Client: What is the target, and where is its site?

Consultant: It is a DUF4377 domain-containing protein from Bacteroidota. The site spans strands and loops, mixing hydrophobic and polar side chains with exposed backbone.

Client: The target sequence is: MKTIGILLLTVLLFSCSADDAQVTSEEVTLFVNHYKTTSVVNGTSLLIQENAAIGTTEFQKTPSINGFTFEPGFTYTLNAKKTITENAGTNATTTSYELISIEAQNEVDPAATFTVPLARFVNGLGYVSWLVGNQQTGFVLSNEITIDCGTLCPSLESVHANQEIATGVFIHGEEGIYQLQELY

The starting 89-residue minibinder is: QSFEQELSKIKIGVEYLSSGSEEAKQEFWQFLYSKAENDPKFKELVEKIEKYIKEKGSGGVTPKELFSISRKALKDMGYDFKFPEDEDQ

Predicted structure:
């Protein structure tokens, strides 16, 4: 009788070889909106729509697209490499994008308005503001985007100083500046 | 930006996880993986977090579990952040 019982132990060892991370890639079409919005963790984010989502009302946020230099005031249609990383056993997935080619680039109407959150109450964090600076130094959104507050500088200063929830309505200025049109 | 220059964002990202928000989890992963492409300390942080998730052995990680795991990983790297939740101990 038998040395054969050792074979069952080797079968159990195969069950312990579960994959660590699974990485898949595919080519996708991205629409990139003409302005960046604010993001709690990343400061700012691009607004994108992927494939069948293009032309709908909803946008995803992504902090960047590798190899892509975003110019405010333009919409883009891109071909991109989408990489999905999925950790085995965690259901954690992350998505990243790499530019393959710019298929279209269209300048928006200079009078087109867009809205950006400037300050919010965020569950778990409390009051969160993306405004940096004051009337004297100038206001900057997320240490990245210059705000020209125009005639609304006193109102913006008041909202910022009093830690109020705020949303800005903007048009594009020169050199990627956001020109404040309305504050609510 | 270097890992040390991003410590305030790392702390904000970890604190946001304590809310239990799935958006917090998504933003934190997006931030970490984006930085890890080009920064070995961010890569080390991601690898430690992924290791601790794997050691847990359960499917999926909640935002609050990721809060605890990320704190542990950061502490192992020498970064011991304090959060409001710590006052309940």
């Amino acid at each position: 009788m038998k040395t054969i019982g050792i074979l069952l132990l080797t079968v159990l060892l195969f069950s312990c070889s579960a994959d660590d991370a699974q990485v898949t890639s595919e080519e996708v079409t991205l629409f990139v909106n003409h302005y960046k919005t604010t993001s709690v963790v990343n400061g700012t984010s691009l607004l994108i729509q992927e494939n069948a989502a293009i032309g709908t009302t909803e946008f995803q946020k992504t902090p960047s697209i590798n190899g892509f230099t975003f110019e405010p005031g333009f919409t883009y249609t891109l071909n991109a490499k989408k990489t999905i990383t999925e950790n085995a056993g965690t259901n954690a997935t992350t998505t990243s994008y790499e530019l393959i080619s710019i298929e279209a680039q269209n300048e928006v109407d200079p009078a087109a308005t867009f809205t950006v959150p400037l300050a919010r109450f965020v569950n778990g964090l409390g009051y969160v503001s993306w405004l940096v600076g004051n009337q004297q130094t100038g206001f900057v959104l997320s240490n990245e985007i210059t705000i020209d507050c125009g005639t609304l500088c006193p109102s913006l200063e008041s909202v910022h100083a009093n830690q109020e929830i705020a949303t800005g309505v903007f048009i594009h200025g020169e050199e990627g500046i956001y020109q404040l049109q309305e504050l609510y | 930006q270097s890992f040390e220059q991003e410590l305030s964002k790392i702390k904000i990202g970890v604190e946001y996880l304590s809310s239990g928000s799935e958006e917090a989890k998504q933003e934190f992963w997006q931030f970490l993986y984006s930085k890890a492409e080009n920064d070995p300390k961010f890569k080390e942080l991601v690898e430690k977090i992924e290791k601790y998730i794997k050691e847990k052995g359960s499917g999926g990680v909640t935002p609050k579990e990721l809060f605890s795991i990320s704190r542990k990983a950061l502490k192992d790297m020498g970064y011991d952040f304090k959060f409001p939740e710590d006052e309940d101990q």

Consultant: All structures and binding outcomes here are computed, not measured.

Client: Take p.Ser18Gln, p.Glu27Pro and p.Phe31Ile. Ser18 grazes target Gly124, Glu27 hydrogen-bonds to target Ser39 and the Val40 and Val41 backbone, and Phe31 rests against target Val41 and Asn42. Better, worse or a tie?

Consultant: Predicted far worse, with no reliable placement. Proline probably disturbs helix 2 and sacrifices those hydrogen bonds, though the other mutations may contribute.

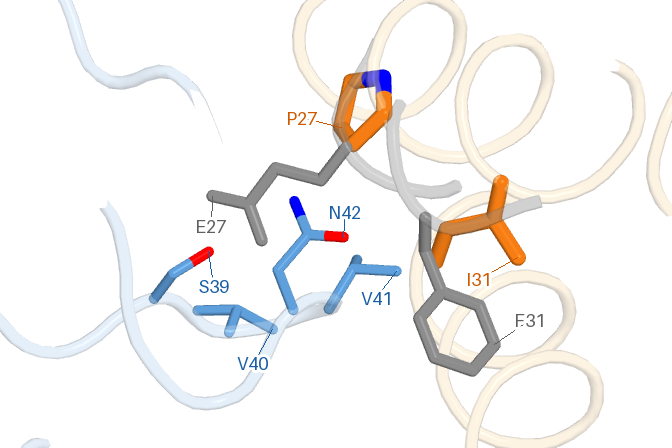
Binder p.Glu27Pro and p.Phe31Ile, old side chains gray and new orange, with target Ser39, Val40, Val41 and Asn42 in blue. Dashes in these pictures mark polar contacts in a single prediction; the description keeps to bonds found in a majority of the models.

Client: Glu15 lies against target Leu125; Gln30 bonds to target Lys61's backbone and touches Pro63. Are p.Glu15Arg and p.Gln30Met likely to reinforce binding?

Consultant: No, it is predicted to suffer greatly. The binder shifts, with Arg15 bonding to target Gly124's backbone and Met30 meeting target Thr94 and Thr95. Methionine cannot replace glutamine's hydrogen bond, a plausible cause.

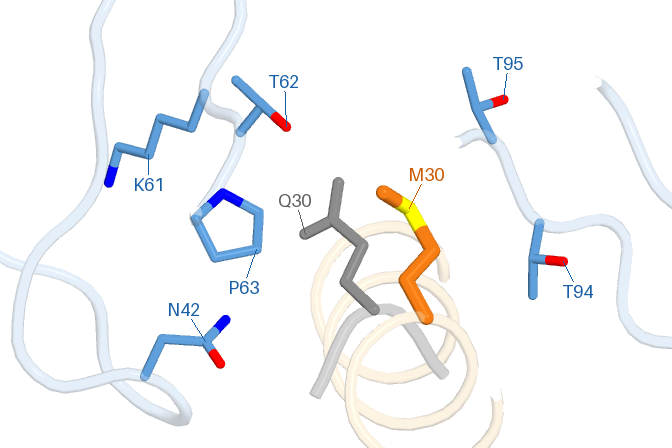
Binder p.Gln30Met with target Lys61, Pro63, Thr94 and Thr95.

Client: Gain, loss or no change from p.Tyr16Thr, p.Glu27Met and p.Ser34Thr? Tyr16 covers target Val40, Val122 and Leu125, Glu27 holds target Ser39 through Val41, and Ser34 brushes target Ser64.

Consultant: A large predicted loss. No dependable pose emerges, perhaps because aromatic packing and hydrogen bonding go together.

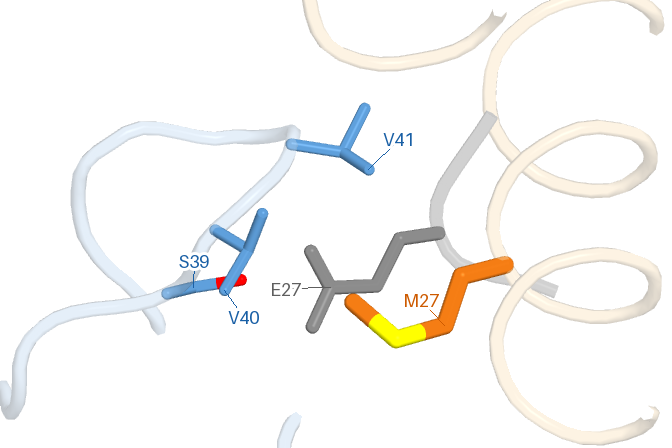
Binder p.Glu27Met with target Ser39, Val40 and Val41.

Client: Tyr33 bonds to target Asn87 and touches Thr94; Gly60 skims target Thr90 and Asn91. How would you tag p.Tyr33Phe with p.Gly60Ser?

Consultant: A predicted tie, so the starting design stays. Phe33 still meets target Thr94, and Ser60 only grazes target Asn91. The tyrosine hydroxyl seems dispensable.

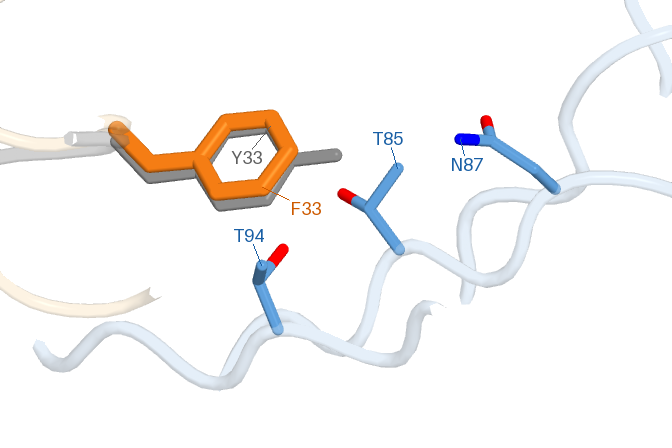
Binder p.Tyr33Phe with target Thr85, Asn87 and Thr94.

Client: Would p.Tyr16Met and p.Glu27Gln strengthen the interaction? They replace the ring on target Val40, Val122 and Leu125 and the carboxylate at target Ser39 through Val41.

Consultant: No, expect it to be badly undermined. The binder finds no convincing position. Even these milder replacements may lack a needed shape or charge, but their effects cannot be separated.

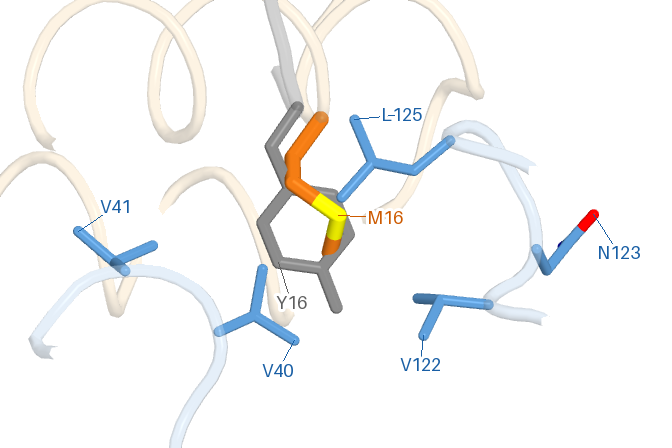
Binder p.Tyr16Met with target Val40, Val122 and Leu125.

Client: Ser19 brushes target Asn123 and Gly124, and Glu50 hydrogen-bonds to target Asn87. Any gain or loss from p.Ser19Gly and p.Glu50Phe?

Consultant: A predicted gain, and both carry forward. Gly19 remains peripheral, while Phe50 lies against target Asn87. Binder Lys9 and Tyr16 now reach target Val41, and binder Ile12 reaches target Leu125. Broader packing may explain it, though neither mutation is isolated.

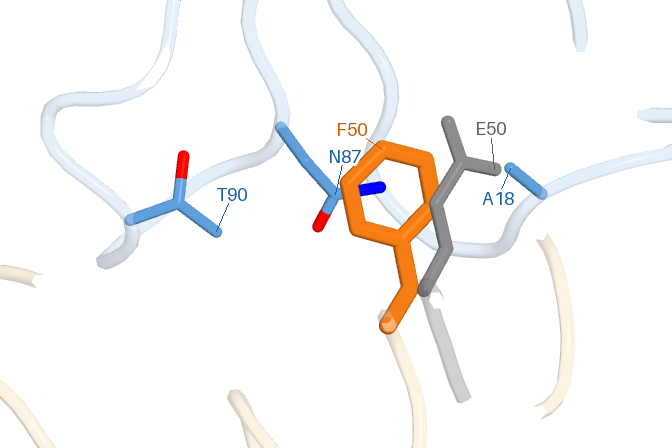
Binder p.Glu50Phe with target Ala18, Asn87 and Thr90.

Client: Gln30 holds target Lys61's backbone, and Gly60 skims target Thr90 and Asn91. Against the best design so far, is p.Gln30Asn with p.Gly60Ser better, worse or tied?

Consultant: Far worse, as modelled. Ser60 meets target Asn91, but Asn30 hardly reaches target Thr94 and Thr95. Since Ser60 appears in an earlier tie, asparagine being too short for the backbone bond is the likelier cause.

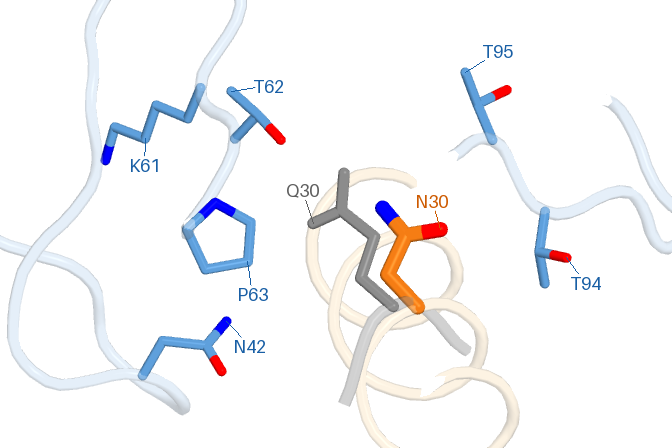
Binder p.Gln30Asn with target Lys61, Pro63, Thr94 and Thr95.

Client: Is binding reinforced by p.Gln30Asn, p.Glu37Ala and p.Phe50Glu? Gln30 contacts target Lys61 and Pro63, Glu37 has no lasting partner, and Phe50 covers target Asn87.

Consultant: No, it is predicted to weaken. The pose moves, Ala37 stays uninvolved, and Asn30 and Glu50 make only glancing contacts. Losing the backbone bond and the ring may both matter.

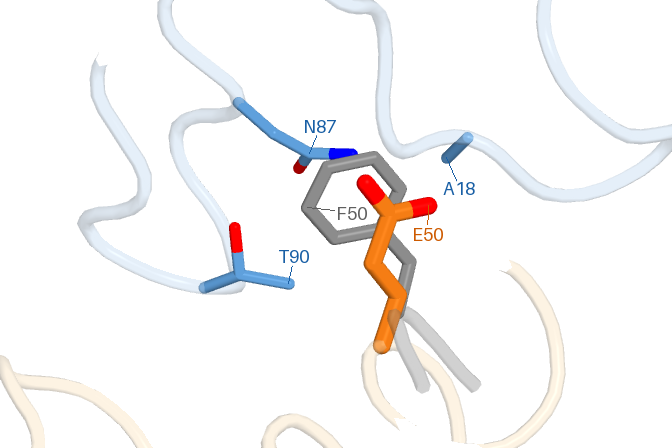
Binder p.Phe50Glu with target Ala18, Asn87 and Thr90.

Client: Ser18 grazes target Gly124; Glu27 bonds to target Ser39 and the adjoining backbone. Gain, loss or neither from p.Ser18Arg and p.Glu27Asp?

Consultant: A computed loss. Arg18 adds a bond to target Gly124's backbone. Asp27 keeps target Ser39 but drops the backbone bonds, suggesting that reach matters even when charge is preserved.

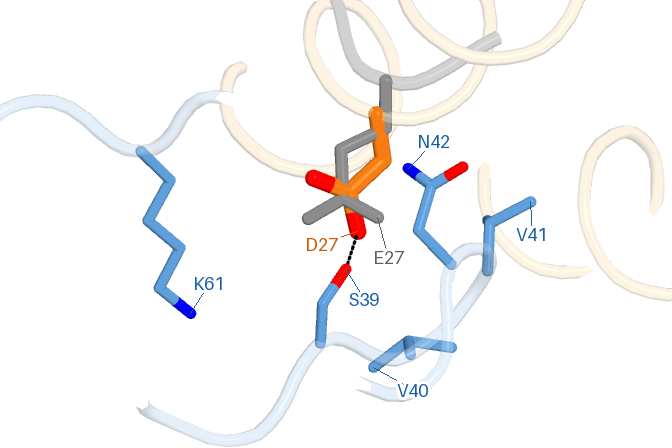
Binder p.Glu27Asp with target Ser39, Val40 and Val41.

Client: Lys9 leans on target Val41, Gly60 skims target Thr90 and Asn91, and Glu85 touches nothing consistently. Which tag fits the p.Lys9Arg, p.Gly60Lys and p.Glu85Asp variant?

Consultant: Better, by prediction, and all three carry forward. Arg9 hydrogen-bonds to target Val41's backbone, Lys60 lies along target Asn91, and Asp85 stays uninvolved. Arginine's long reach and hydrogen-bond donors plausibly suit that loop, although credit may be shared.

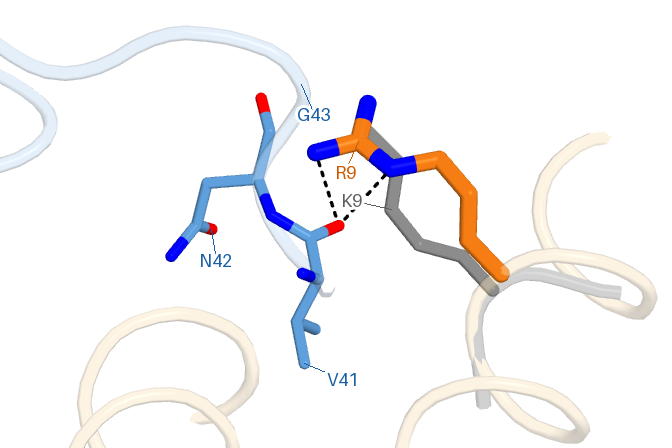
Binder p.Lys9Arg with target Val41, Asn42 and Gly43.

Client: Do p.Phe28Leu, p.Val46Ala and p.Lys60Glu tighten the interaction? Phe28 brushes target Val41, Val46 has no regular target partner, and Lys60 meets target Asn91.

Consultant: No, predicted binding is much poorer. The binder moves, Leu28 still brushes target Val41, and Ala46 meets target Cys16. Glu60 disengages, and binder Ile53 leaves target Thr90. The smaller hydrophobic residues might also loosen the binder's own fold.

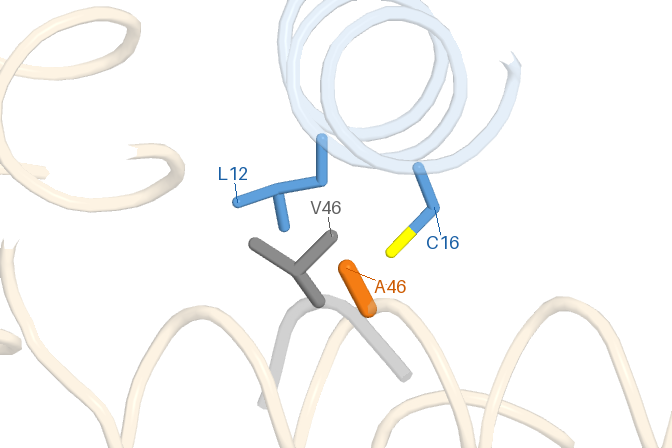
Binder p.Val46Ala with target Leu12 and Cys16, the old binder overlaid on the new pose.

Client: Ile53 rests on target Thr90, Ser58 grazes target Gly89, and Lys60 meets target Asn91. Gain, loss or no change from p.Ile53Leu, p.Ser58Thr and p.Lys60Asn?

Consultant: Essentially no predicted change, so none is kept. Leu53 and Thr58 preserve the old contacts, while Asn60 only skims target Asn91. Lysine's packing there appears nonessential.

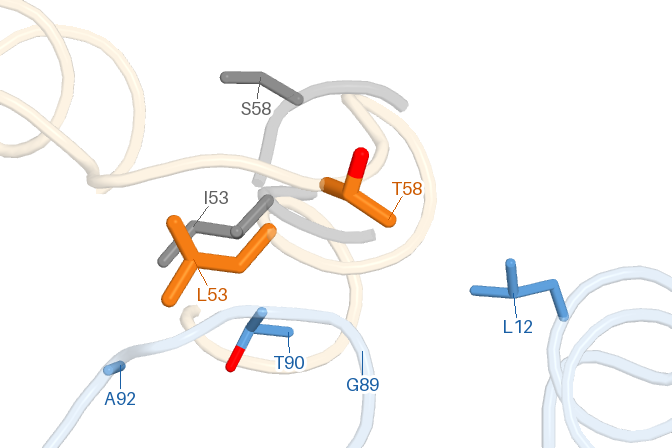
Binder p.Ile53Leu and p.Ser58Thr with target Gly89, Thr90 and Ala92.

Client: Glu15, Phe31 and Phe50 sit against target Leu125, Val41 and Asn87, respectively. Better, worse or a tie for p.Glu15Thr, p.Phe31Trp and p.Phe50Asn?

Consultant: Computed to be far worse, without a trustworthy pose to explain why. Tryptophan might crowd the loop, while the smaller residues might give up packing.

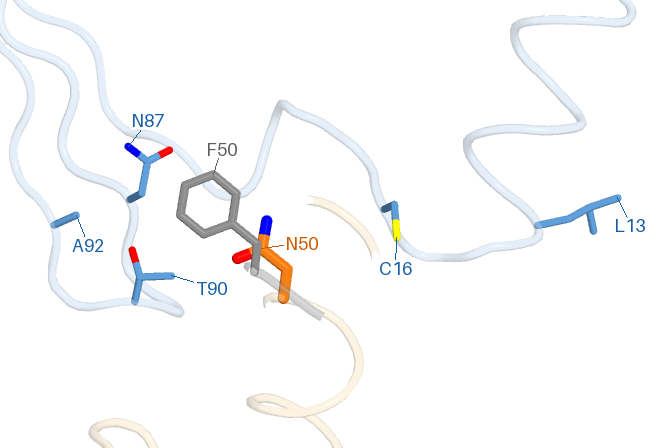
Binder p.Phe50Asn with target Asn87, Thr90 and Ala92.

Client: Arg9 bonds to target Val41's backbone, and Glu15 touches target Leu125. Are p.Arg9Lys and p.Glu15Asp likely to reinforce binding?

Consultant: No, it is expected to weaken. Asp15 retains target Leu125, but Lys9 merely brushes target Val41 and Asn42. The missing backbone bond is a likely contributor.

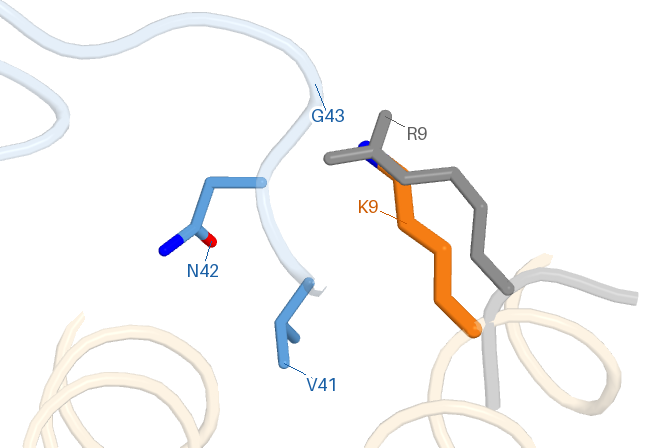
Binder p.Arg9Lys with target Val41, Asn42 and Gly43.

Client: Arg9 holds target Val41's backbone, Tyr16 covers target Val40, Val41, Val122 and Leu125, and Tyr33 meets target Thr94. Gain, loss or neither from p.Arg9Lys, p.Tyr16Ile and p.Tyr33Leu?

Consultant: A large predicted loss, with no credible placement. Every variant replacing Tyr16 ends this way, which suggests its broad ring matters, although it never changes alone.

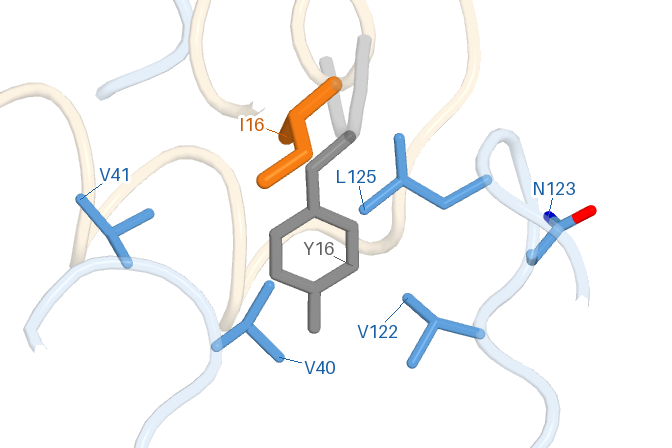
Binder p.Tyr16Ile with target Val40, Val41, Val122 and Leu125.

Client: Which design is best overall?

Consultant: The one carrying p.Lys9Arg, p.Ser19Gly, p.Glu50Phe, p.Gly60Lys and p.Glu85Asp. It is predicted to be far better than the start, with a confidently modelled interface: QSFEQELSRIKIGVEYLSGGSEEAKQEFWQFLYSKAENDPKFKELVEKIFKYIKEKGSGKVTPKELFSISRKALKDMGYDFKFPDDEDQ

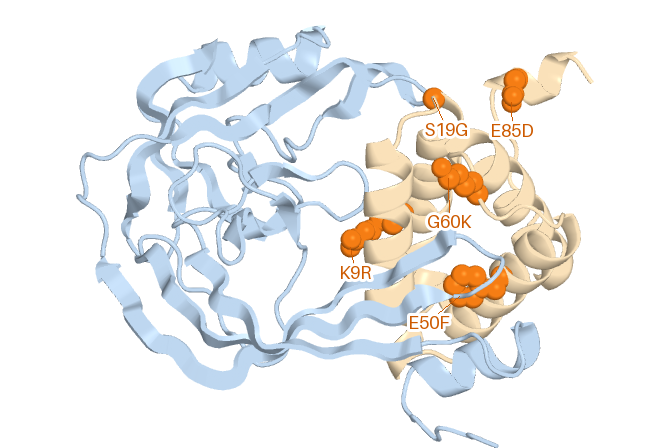
The final complex, target pale blue and binder pale orange, with side chains that differ from the start as orange spheres.

Client: What does this target want from a binder?

Consultant: The predictions favor side chains long enough to hydrogen-bond to its backbone: binder Arg9 to target Val41, Glu27 to target Val40 and Val41, and Gln30 to target Lys61. They also favor an aromatic Tyr16 across the target's valine and leucine patch, supported by binder Ile12, Glu15 and Phe31.

Elsewhere, they favor Phe50 against target Asn87, an aromatic ring at binder position 33 against target Thr94, and isoleucine or leucine at binder position 53 against target Thr90. Binder position 60 seems more tolerant, though glutamate loses contact there.

Since mutations come in groups, these preferences are inferences. They argue against shortening Glu27 or Gln30, removing their polar groups, returning Arg9 to lysine, or giving up the rings at binder positions 16 and 50.